Side-chain changes in a minibinder designed against a transposase

The target was a transposase, or possibly one domain of it, with the sequence: MIRIDEIWLSTQPMDMRAGTDTALAQVLKAFGCVKPHCAYLFCNKRGHRMKVLVHDGLGIWLCARRLEQGKFHWAKIHQGETMSISVEQLQALIQGLAWQRIGQSQVVNML

The starting design was a 70-residue minibinder with the sequence: MNEVDMMLLMMGKFSGKGINEIDLQEYRYDKKNKRYIMKAILRNSRKGRTYRVILTYKDGEPRFDMKRIN

The two are predicted to dock like this:
């Protein structure tokens, strides 16, 4: 099992026909680098397909995932061009679930 | 085992074997037989192969049964 230290999401859409070299170029454009043990997440405009570029310390992997029903709840550009997410958030995201509140404190309104 | 962990395990298994693209489909856990079942598409820039994959654990060690289906 390879180690992943950081998970990064880009709000810029990716064409899902992208191969490894095209995906790598888009990671460099969005993040400025490709760090070992990091994963970089992209989604198509329709929201039903995603790709993950992973640097495993030796090389580059390109992983693909498609939802059969529903859409990935991708971050919007007004939330930033890029963001870091936790493993727990990624696990929910790839299932098409709401994920952004995972690991955050809930504020309770007093009446 | 969640699908993120399975992807990481599969990447590790195929590291250094000329494969750099992975697509895991139909991933599920068969609770009755205590096994993980998936369809794995493994590719490089020139070719790809699709496998039916069954993963079991024996004595804490992963055991892969892979049958090419394309």
């Amino acid at each position: 099992m390879i180690r992943i230290d950081e998970i990064w999401l880009s709000t810029q859409p990716m064409d899902m026909r992208a191969g490894t070299d095209t995906a790598l170029a888009q990671v460099l454009k969005a993040f400025g680098c490709v760090k070992p043990h990091c994963a970089y997440l992209f989604c198509n405009k329709r929201g039903h397909r995603m790709k993950v570029l992973v640097h495993d310390g030796l090389g580059i992997w390109l992983c693909a995932r498609r939802l059969e029903q529903g859409k990935f709840h991708w971050a919007k550009i007004h939330q930033g061009e890029t963001m870091s997410i936790s493993v727990e958030q990624l696990q929910a995201l790839i299932q098409g679930l709401a994920w952004q509140r995972i690991g955050q404190s809930q504020v309770v309104n007093m009446l | 085992m969640n699908e993120v962990d399975m992807m990481l395990l599969m990447m590790g298994k195929f590291s250094g074997k000329g494969i750099n693209e992975i697509d895991l489909q139909e991933y599920r856990y068969d609770k009755k037989n205590k096994r993980y079942i998936m369809k794995a598409i493994l590719r490089n820039s020139r070719k790809g192969r699709t496998y039916r994959v069954i993963l079991t654990y024996k004595d804490g060690e992963p055991r892969f049964d892979m049958k090419r289906i394309n």

All structures and binding outcomes described here were computed, and none was measured.

The first round made the change I22K in the binder's first strand, and the variant was predicted to bind far more weakly than the starting design, which remained the baseline. I22 had rested against target W61 and C63 while its backbone formed hydrogen bonds with target L62 and A64. With lysine, the binder could not be placed reliably on the target. The likely cause was the cost of burying a charge on a nonpolar surface.

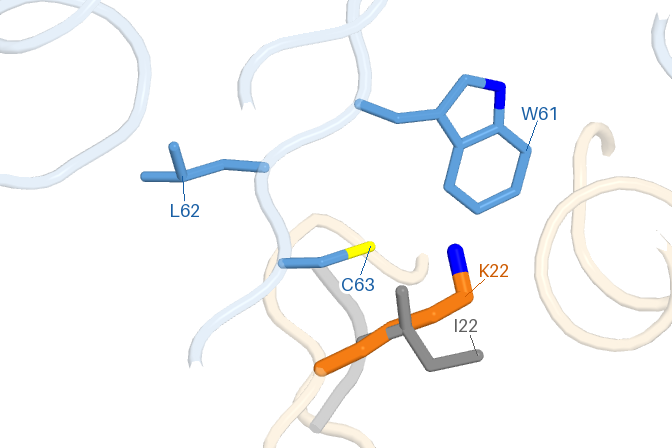
The change I22K beside target W61, L62 and C63, with the old side chain in gray, the new one in orange and target residues in blue. Here and below, any dashes link polar atoms that lie close in one sampled model; the discussion ignores those that don't recur across predictions.

Round two introduced M11W in the binder's first helix and came out far behind in the prediction. M11 had fitted among target I2, V54, W61 and C63, whereas the tryptophan variant had no dependable bound arrangement. Both residues are hydrophobic, which suggested a problem of shape: methionine can bend to follow a recess that a large, rigid indole ring may be unable to enter.

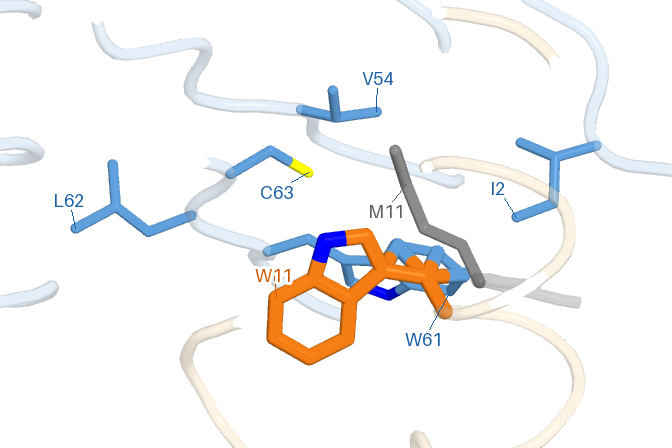
M11W among target I2, V54, W61, L62 and C63.

In round three, M11Y was paired with F14Y, giving a design expected to be a much weaker binder. Binder F14 had only grazed target W61, at the edge of the patch occupied by M11. No trustworthy complex emerged from which to read new contacts. A stiff ring and a polar hydroxyl at position 11 were plausible causes, although the two changes could not be separated.

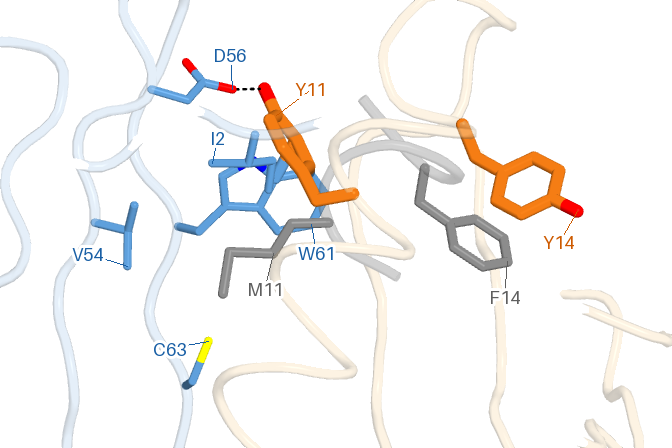
M11Y and F14Y with target I2, V54, D56, W61 and C63.

Round four combined M11Y with F14V, and predicted binding was again far weaker. The binder's position was uncertain here too, so a smaller, nonpolar residue near target W61 did not rescue the design. Every variant with an aromatic residue at binder position 11 had fared badly, consistent with a need for a slender side chain against target I2 and V54, though only tryptophan had been tested alone.

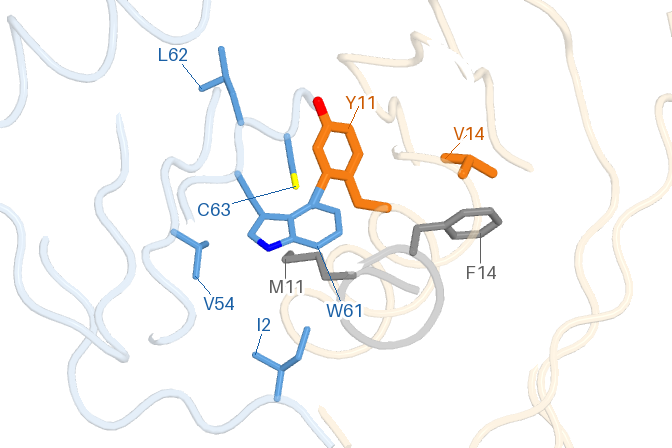
M11Y and F14V with target I2, V54, W61, L62 and C63.

The changes in round five, M7V and I22E, left the design far behind the baseline in the prediction. Binder M7 had made only glancing contact with target A64, while I22 had lain directly on target W61 and C63. The variant yielded no reliable binding mode. A contribution from M7V could not be excluded, but the resemblance to I22K suggested that this surface disfavored a charge of either sign.

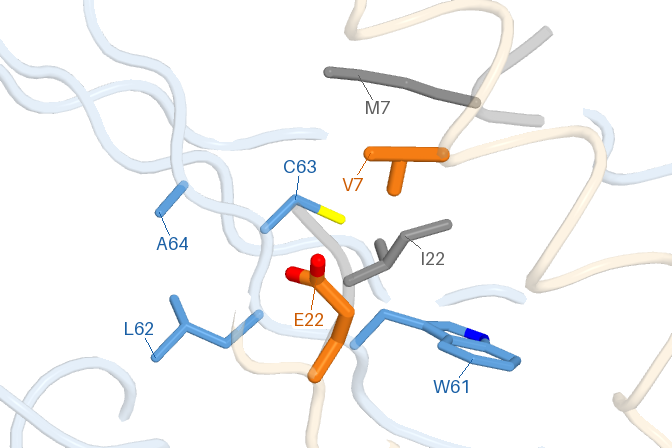
I22E and M7V near target W61, L62, C63 and A64.

Round six tested N20Y in the first strand. This design was predicted to bind far more tightly and became the baseline. Tyrosine gave up the hydrogen bond from asparagine to target T20 but kept the backbone bond to target L62. Elsewhere, binder L24 gained a backbone hydrogen bond with target A64, binder S15 a hydrogen bond to target D56, and binder E3 contact with target I94, while binder D23 left target A64. Since the ring made no steady contact itself, the benefit may have come from a resettling of the binder that extended its strand pairing.

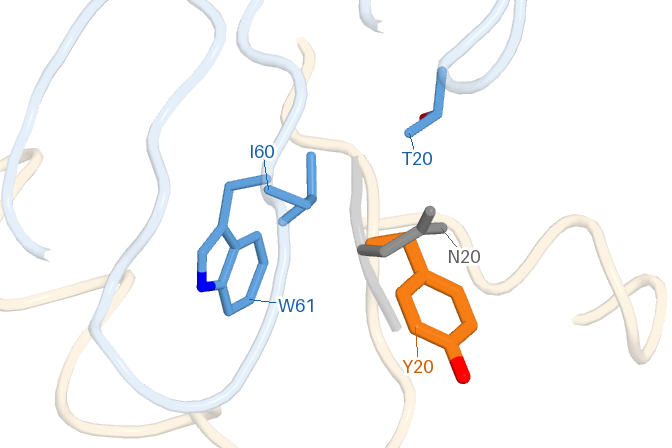
N20Y beside target T20, I60 and W61.

In round seven, Y20D and M38Q together came out ahead in the prediction, and both were carried into the new baseline. D20 retained the backbone bond to target L62, and position 38, in the binder's second strand, had no lasting contact with the target before or after. Binder L24 gained packing against target C63. Binder E3 and M11 lost contact with target I94 and C63, respectively, and binder E21 lost its hydrogen bond to target T20. These shifts did not clearly explain the gain, and neither change could be credited alone.

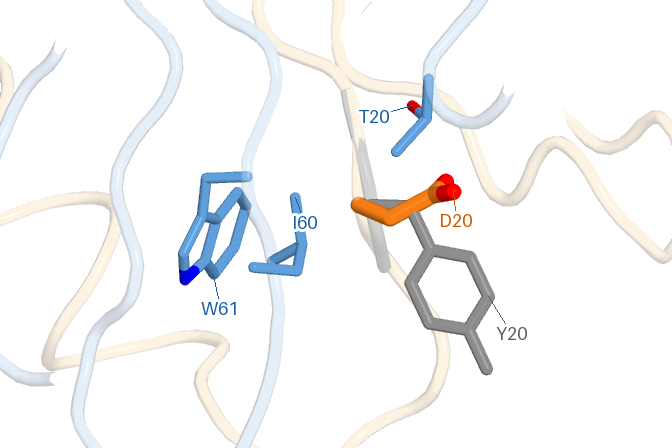
Y20D beside target T20, I60 and W61.

Round eight, L9M in the first helix, left predicted binding about the same, and the baseline was kept. Leucine had leaned on target M1, which methionine only brushed, while binder E3 acquired a hydrogen bond to target Q95. Close packing from position 9 onto the end of the target chain appeared to matter little.

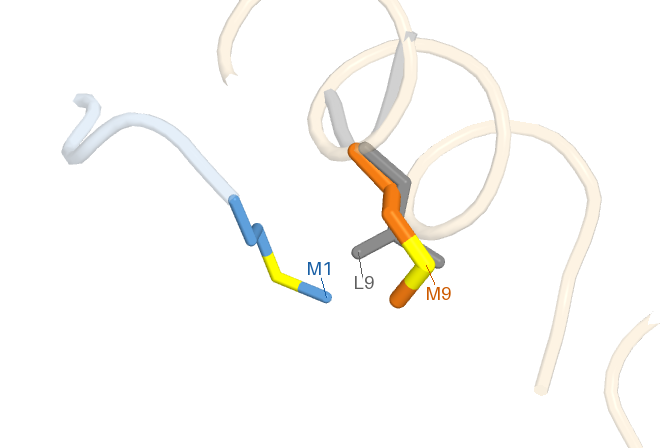
L9M next to target M1.

With L24W in round nine, the design came out level with the baseline in the prediction and was not adopted. Tryptophan preserved this strand position's backbone hydrogen bond with target A64 but lost the leucine's packing on target C63 and R65. In the helix, binder M7 moved from target C63 to I94, binder E3 shifted its packing from target R65 to I94, and binder D5 lost contact with target M1. The backbone bond may have mattered more than the side chain, or the new contacts may have offset the losses.

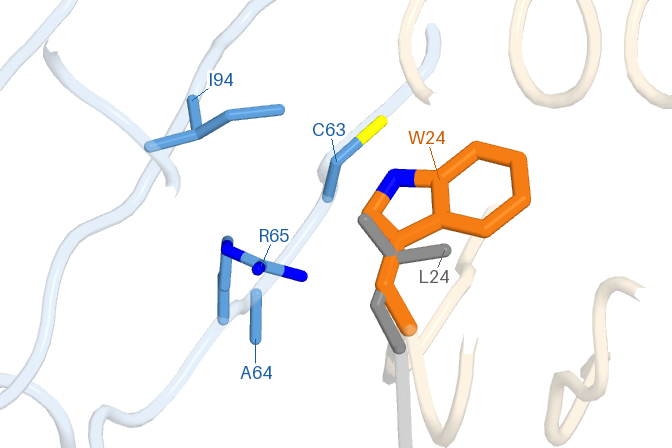
L24W with target C63, A64, R65 and I94.

Round ten made the helix change M6F, which was expected to give neither a stronger nor a weaker binder. Neither methionine nor phenylalanine engaged the target consistently, so the added ring presumably had no target surface to bury. The baseline stood.

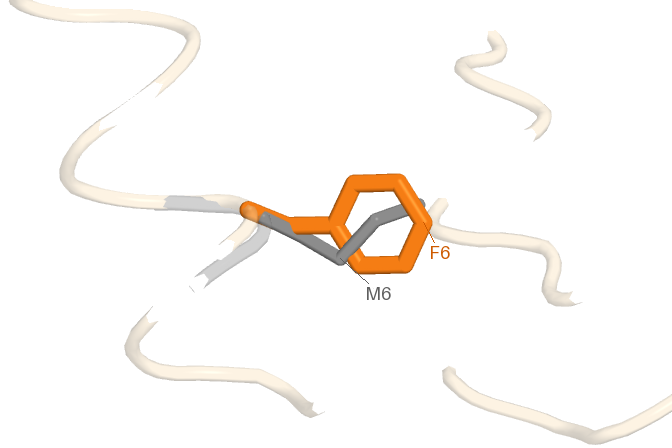
M6F, with no target residue near enough to be drawn.

In round eleven, I19F, in the loop before the first strand, was predicted to bind about as tightly as the baseline and was not retained. Both side chains lay against target W61, and binder L42 also reached that residue in the variant. This loop position evidently had room for an aromatic ring, although the ring brought no clear advantage over isoleucine.

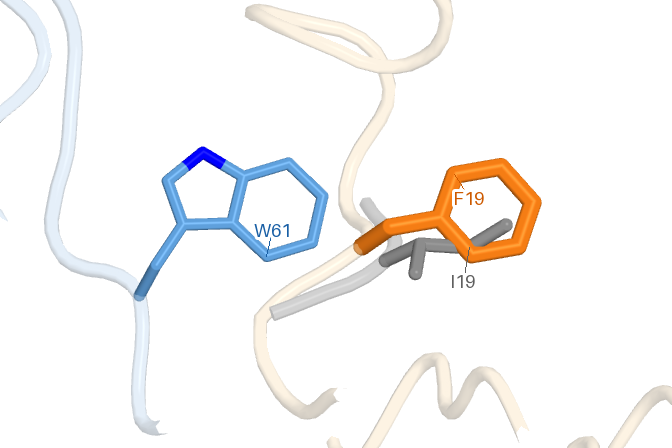
I19F against target W61.

Round twelve placed E3Y near the beginning of the helix, and the result was expected to be a far weaker binder. Glutamate had packed against target R65 and formed a salt bridge with it. Tyrosine still packed there, made a hydrogen bond to the arginine and reached target I94 and Q95. Binder E21 also regained its hydrogen bond to target T20, while binder L24 lost contact with target R65. The broader contact of a neutral ring apparently could not replace the pairing of opposite charges, and E3 was kept.

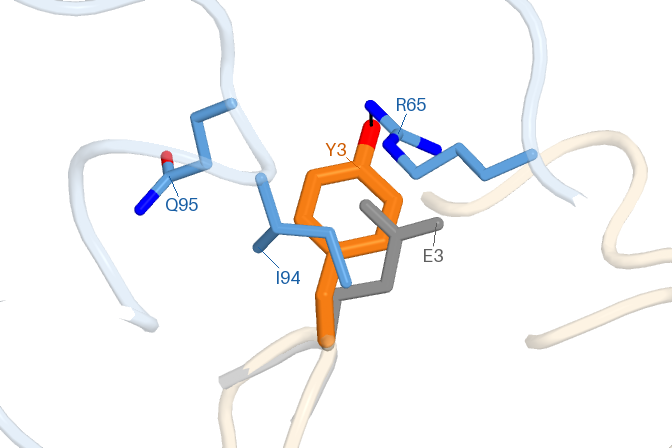
E3Y with target R65, I94 and Q95.

The change in round thirteen, L9V, made no appreciable difference to predicted binding, leaving the baseline in place. Valine, though shorter, touched target M1 as leucine had. Together with L9M, this suggested that binder position 9 accepted nonpolar side chains of varied shape.

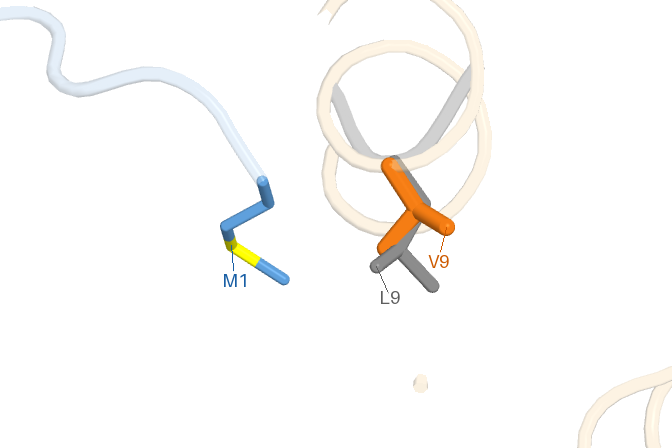
L9V next to target M1.

Round fourteen joined M7I with I22V and finished roughly even with the baseline in the prediction, so neither was carried forward. V22 maintained the packing on target W61 and C63 and the backbone bonds to target L62 and A64. Binder I7 lost the methionine's contact with target C63 and only skimmed target I94, but binder M11 regained contact with that cysteine. Binder E3 shifted its packing from target R65 to I94, and binder D5 and L8 lost contact with target M1 and I4, respectively. Unlike lysine and glutamate, valine shares the branched, nonpolar character of isoleucine, which probably explained its tolerance at position 22.

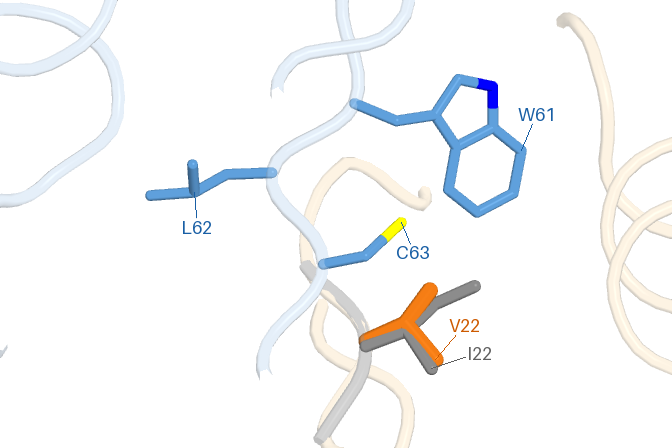
I22V beside target W61, L62 and C63.

For round fifteen, E3Y was combined with E21M, and the pair was predicted to bind much more weakly. Y3 again replaced the salt bridge to target R65 with a hydrogen bond and packed on target R65 and I94, while binder L24 again lost contact with the arginine. In the strand, M21 settled on target L62, which glutamate had scarcely reached, and binder D20 gained a hydrogen bond to target T20. Given round twelve, E3Y was probably sufficient to explain the decline. Both changes were dropped.

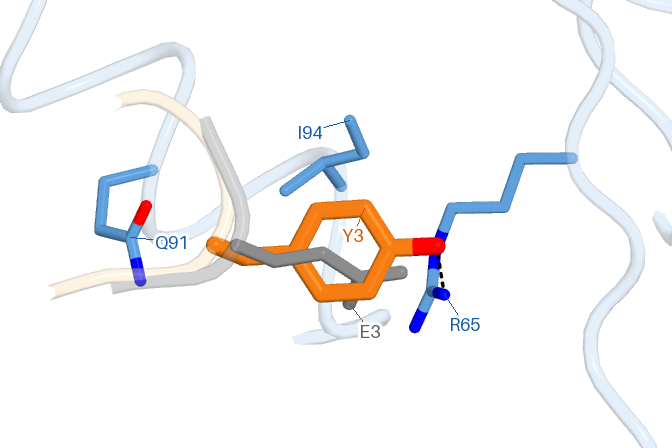
E3Y with target R65, Q91 and I94.

In round sixteen, E3G came out behind in the prediction and was not kept. Glycine lost both the salt bridge and the packing with target R65, leaving only a faint contact with target I94. Binder N2 also lost its hydrogen bond to target Q91, and binder L24 its packing on target R65. That both a small and a large neutral residue fell behind pointed to the missing charge. The contacts did not explain why glycine cost less than tyrosine.

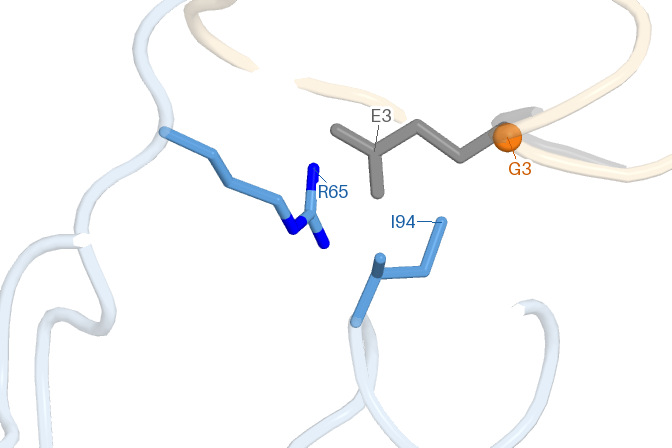
E3G near target R65 and I94.

Round seventeen brought together M7I and L24Y, producing a design expected to be a weaker binder, and the baseline was unchanged. Y24 held the backbone bond to target A64 and the packing on target C63 but lost target R65, while binder I7 again withdrew from the cysteine. Binder E3, D5 and M11 shifted as in round fourteen, and the hydrogen bond to target Q91 passed from binder N2 to the backbone of binder V4. Since M7I had been tolerated alongside I22V, and tryptophan at position 24 alone, the loss may have reflected either tyrosine itself or the combination.

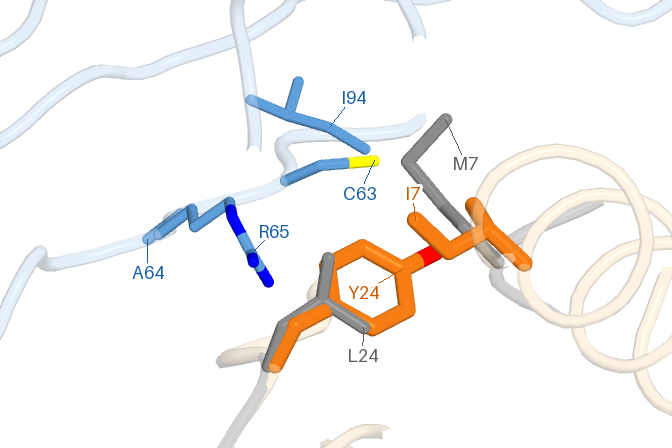
L24Y and M7I with target C63, A64, R65 and I94.

Round eighteen introduced S15P in the loop after the helix, and the variant was predicted to bind more weakly. Serine had formed a hydrogen bond to target D56, whereas proline made only marginal contact with target D56 and L58. Proline has neither a hydroxyl nor a backbone NH to donate, and it restricts the backbone, so both the lost bond and a stiffer loop may have contributed. S15 was retained.

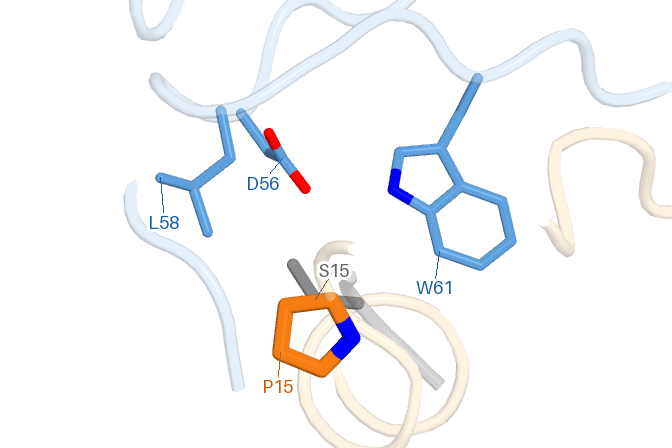
S15P near target D56, L58 and W61.

The best design overall came from round seven. It differed from the start by N20D and M38Q, had a confidently modelled interface and was predicted to bind far more tightly than the starting design.

Its sequence was: MNEVDMMLLMMGKFSGKGIDEIDLQEYRYDKKNKRYIQKAILRNSRKGRTYRVILTYKDGEPRFDMKRIN

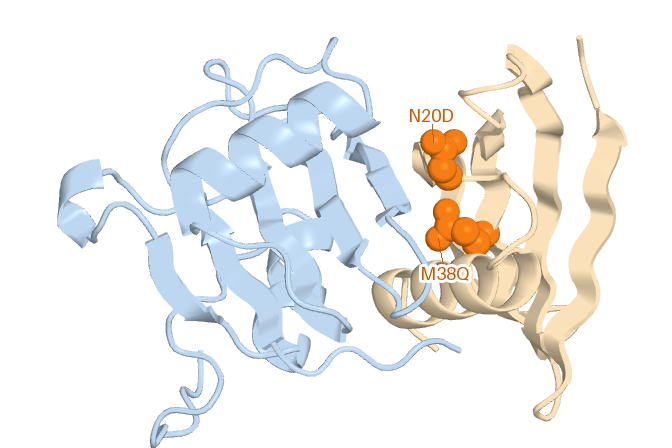
The whole final complex, with the target in pale blue, the binder in pale orange and the changed side chains, D20 and Q38, as orange spheres.

Taken together, the predictions favored a binder that paired a strand with the target backbone and covered the adjacent nonpolar surface with a helix. Binder positions 20, 22 and 24 supplied the backbone hydrogen bonds to target L62 and A64. Position 22 suited a branched, nonpolar side chain, isoleucine or valine, over target W61 and C63, and position 11 suited a flexible methionine among target I2, V54 and W61. Binder V4 lay against target L90, Q91 and I94, and binder L8 against target M1, I2 and I4, although neither was varied. Around this core, the predictions preferred glutamate at position 3 opposite target R65 and serine at position 15 opposite target D56. At position 20, tyrosine did far better than asparagine, and aspartate accompanied by Q38 did better still.

The changes to avoid, according to the predictions, were a charge at binder position 22, an aromatic ring at 11, loss of the acidic side chain at 3, proline at 15, and M7I combined with L24Y. Exchanging one hydrophobic residue for another at positions 6, 9 and 19, or placing tryptophan at 24, was tolerated but brought no predicted gain.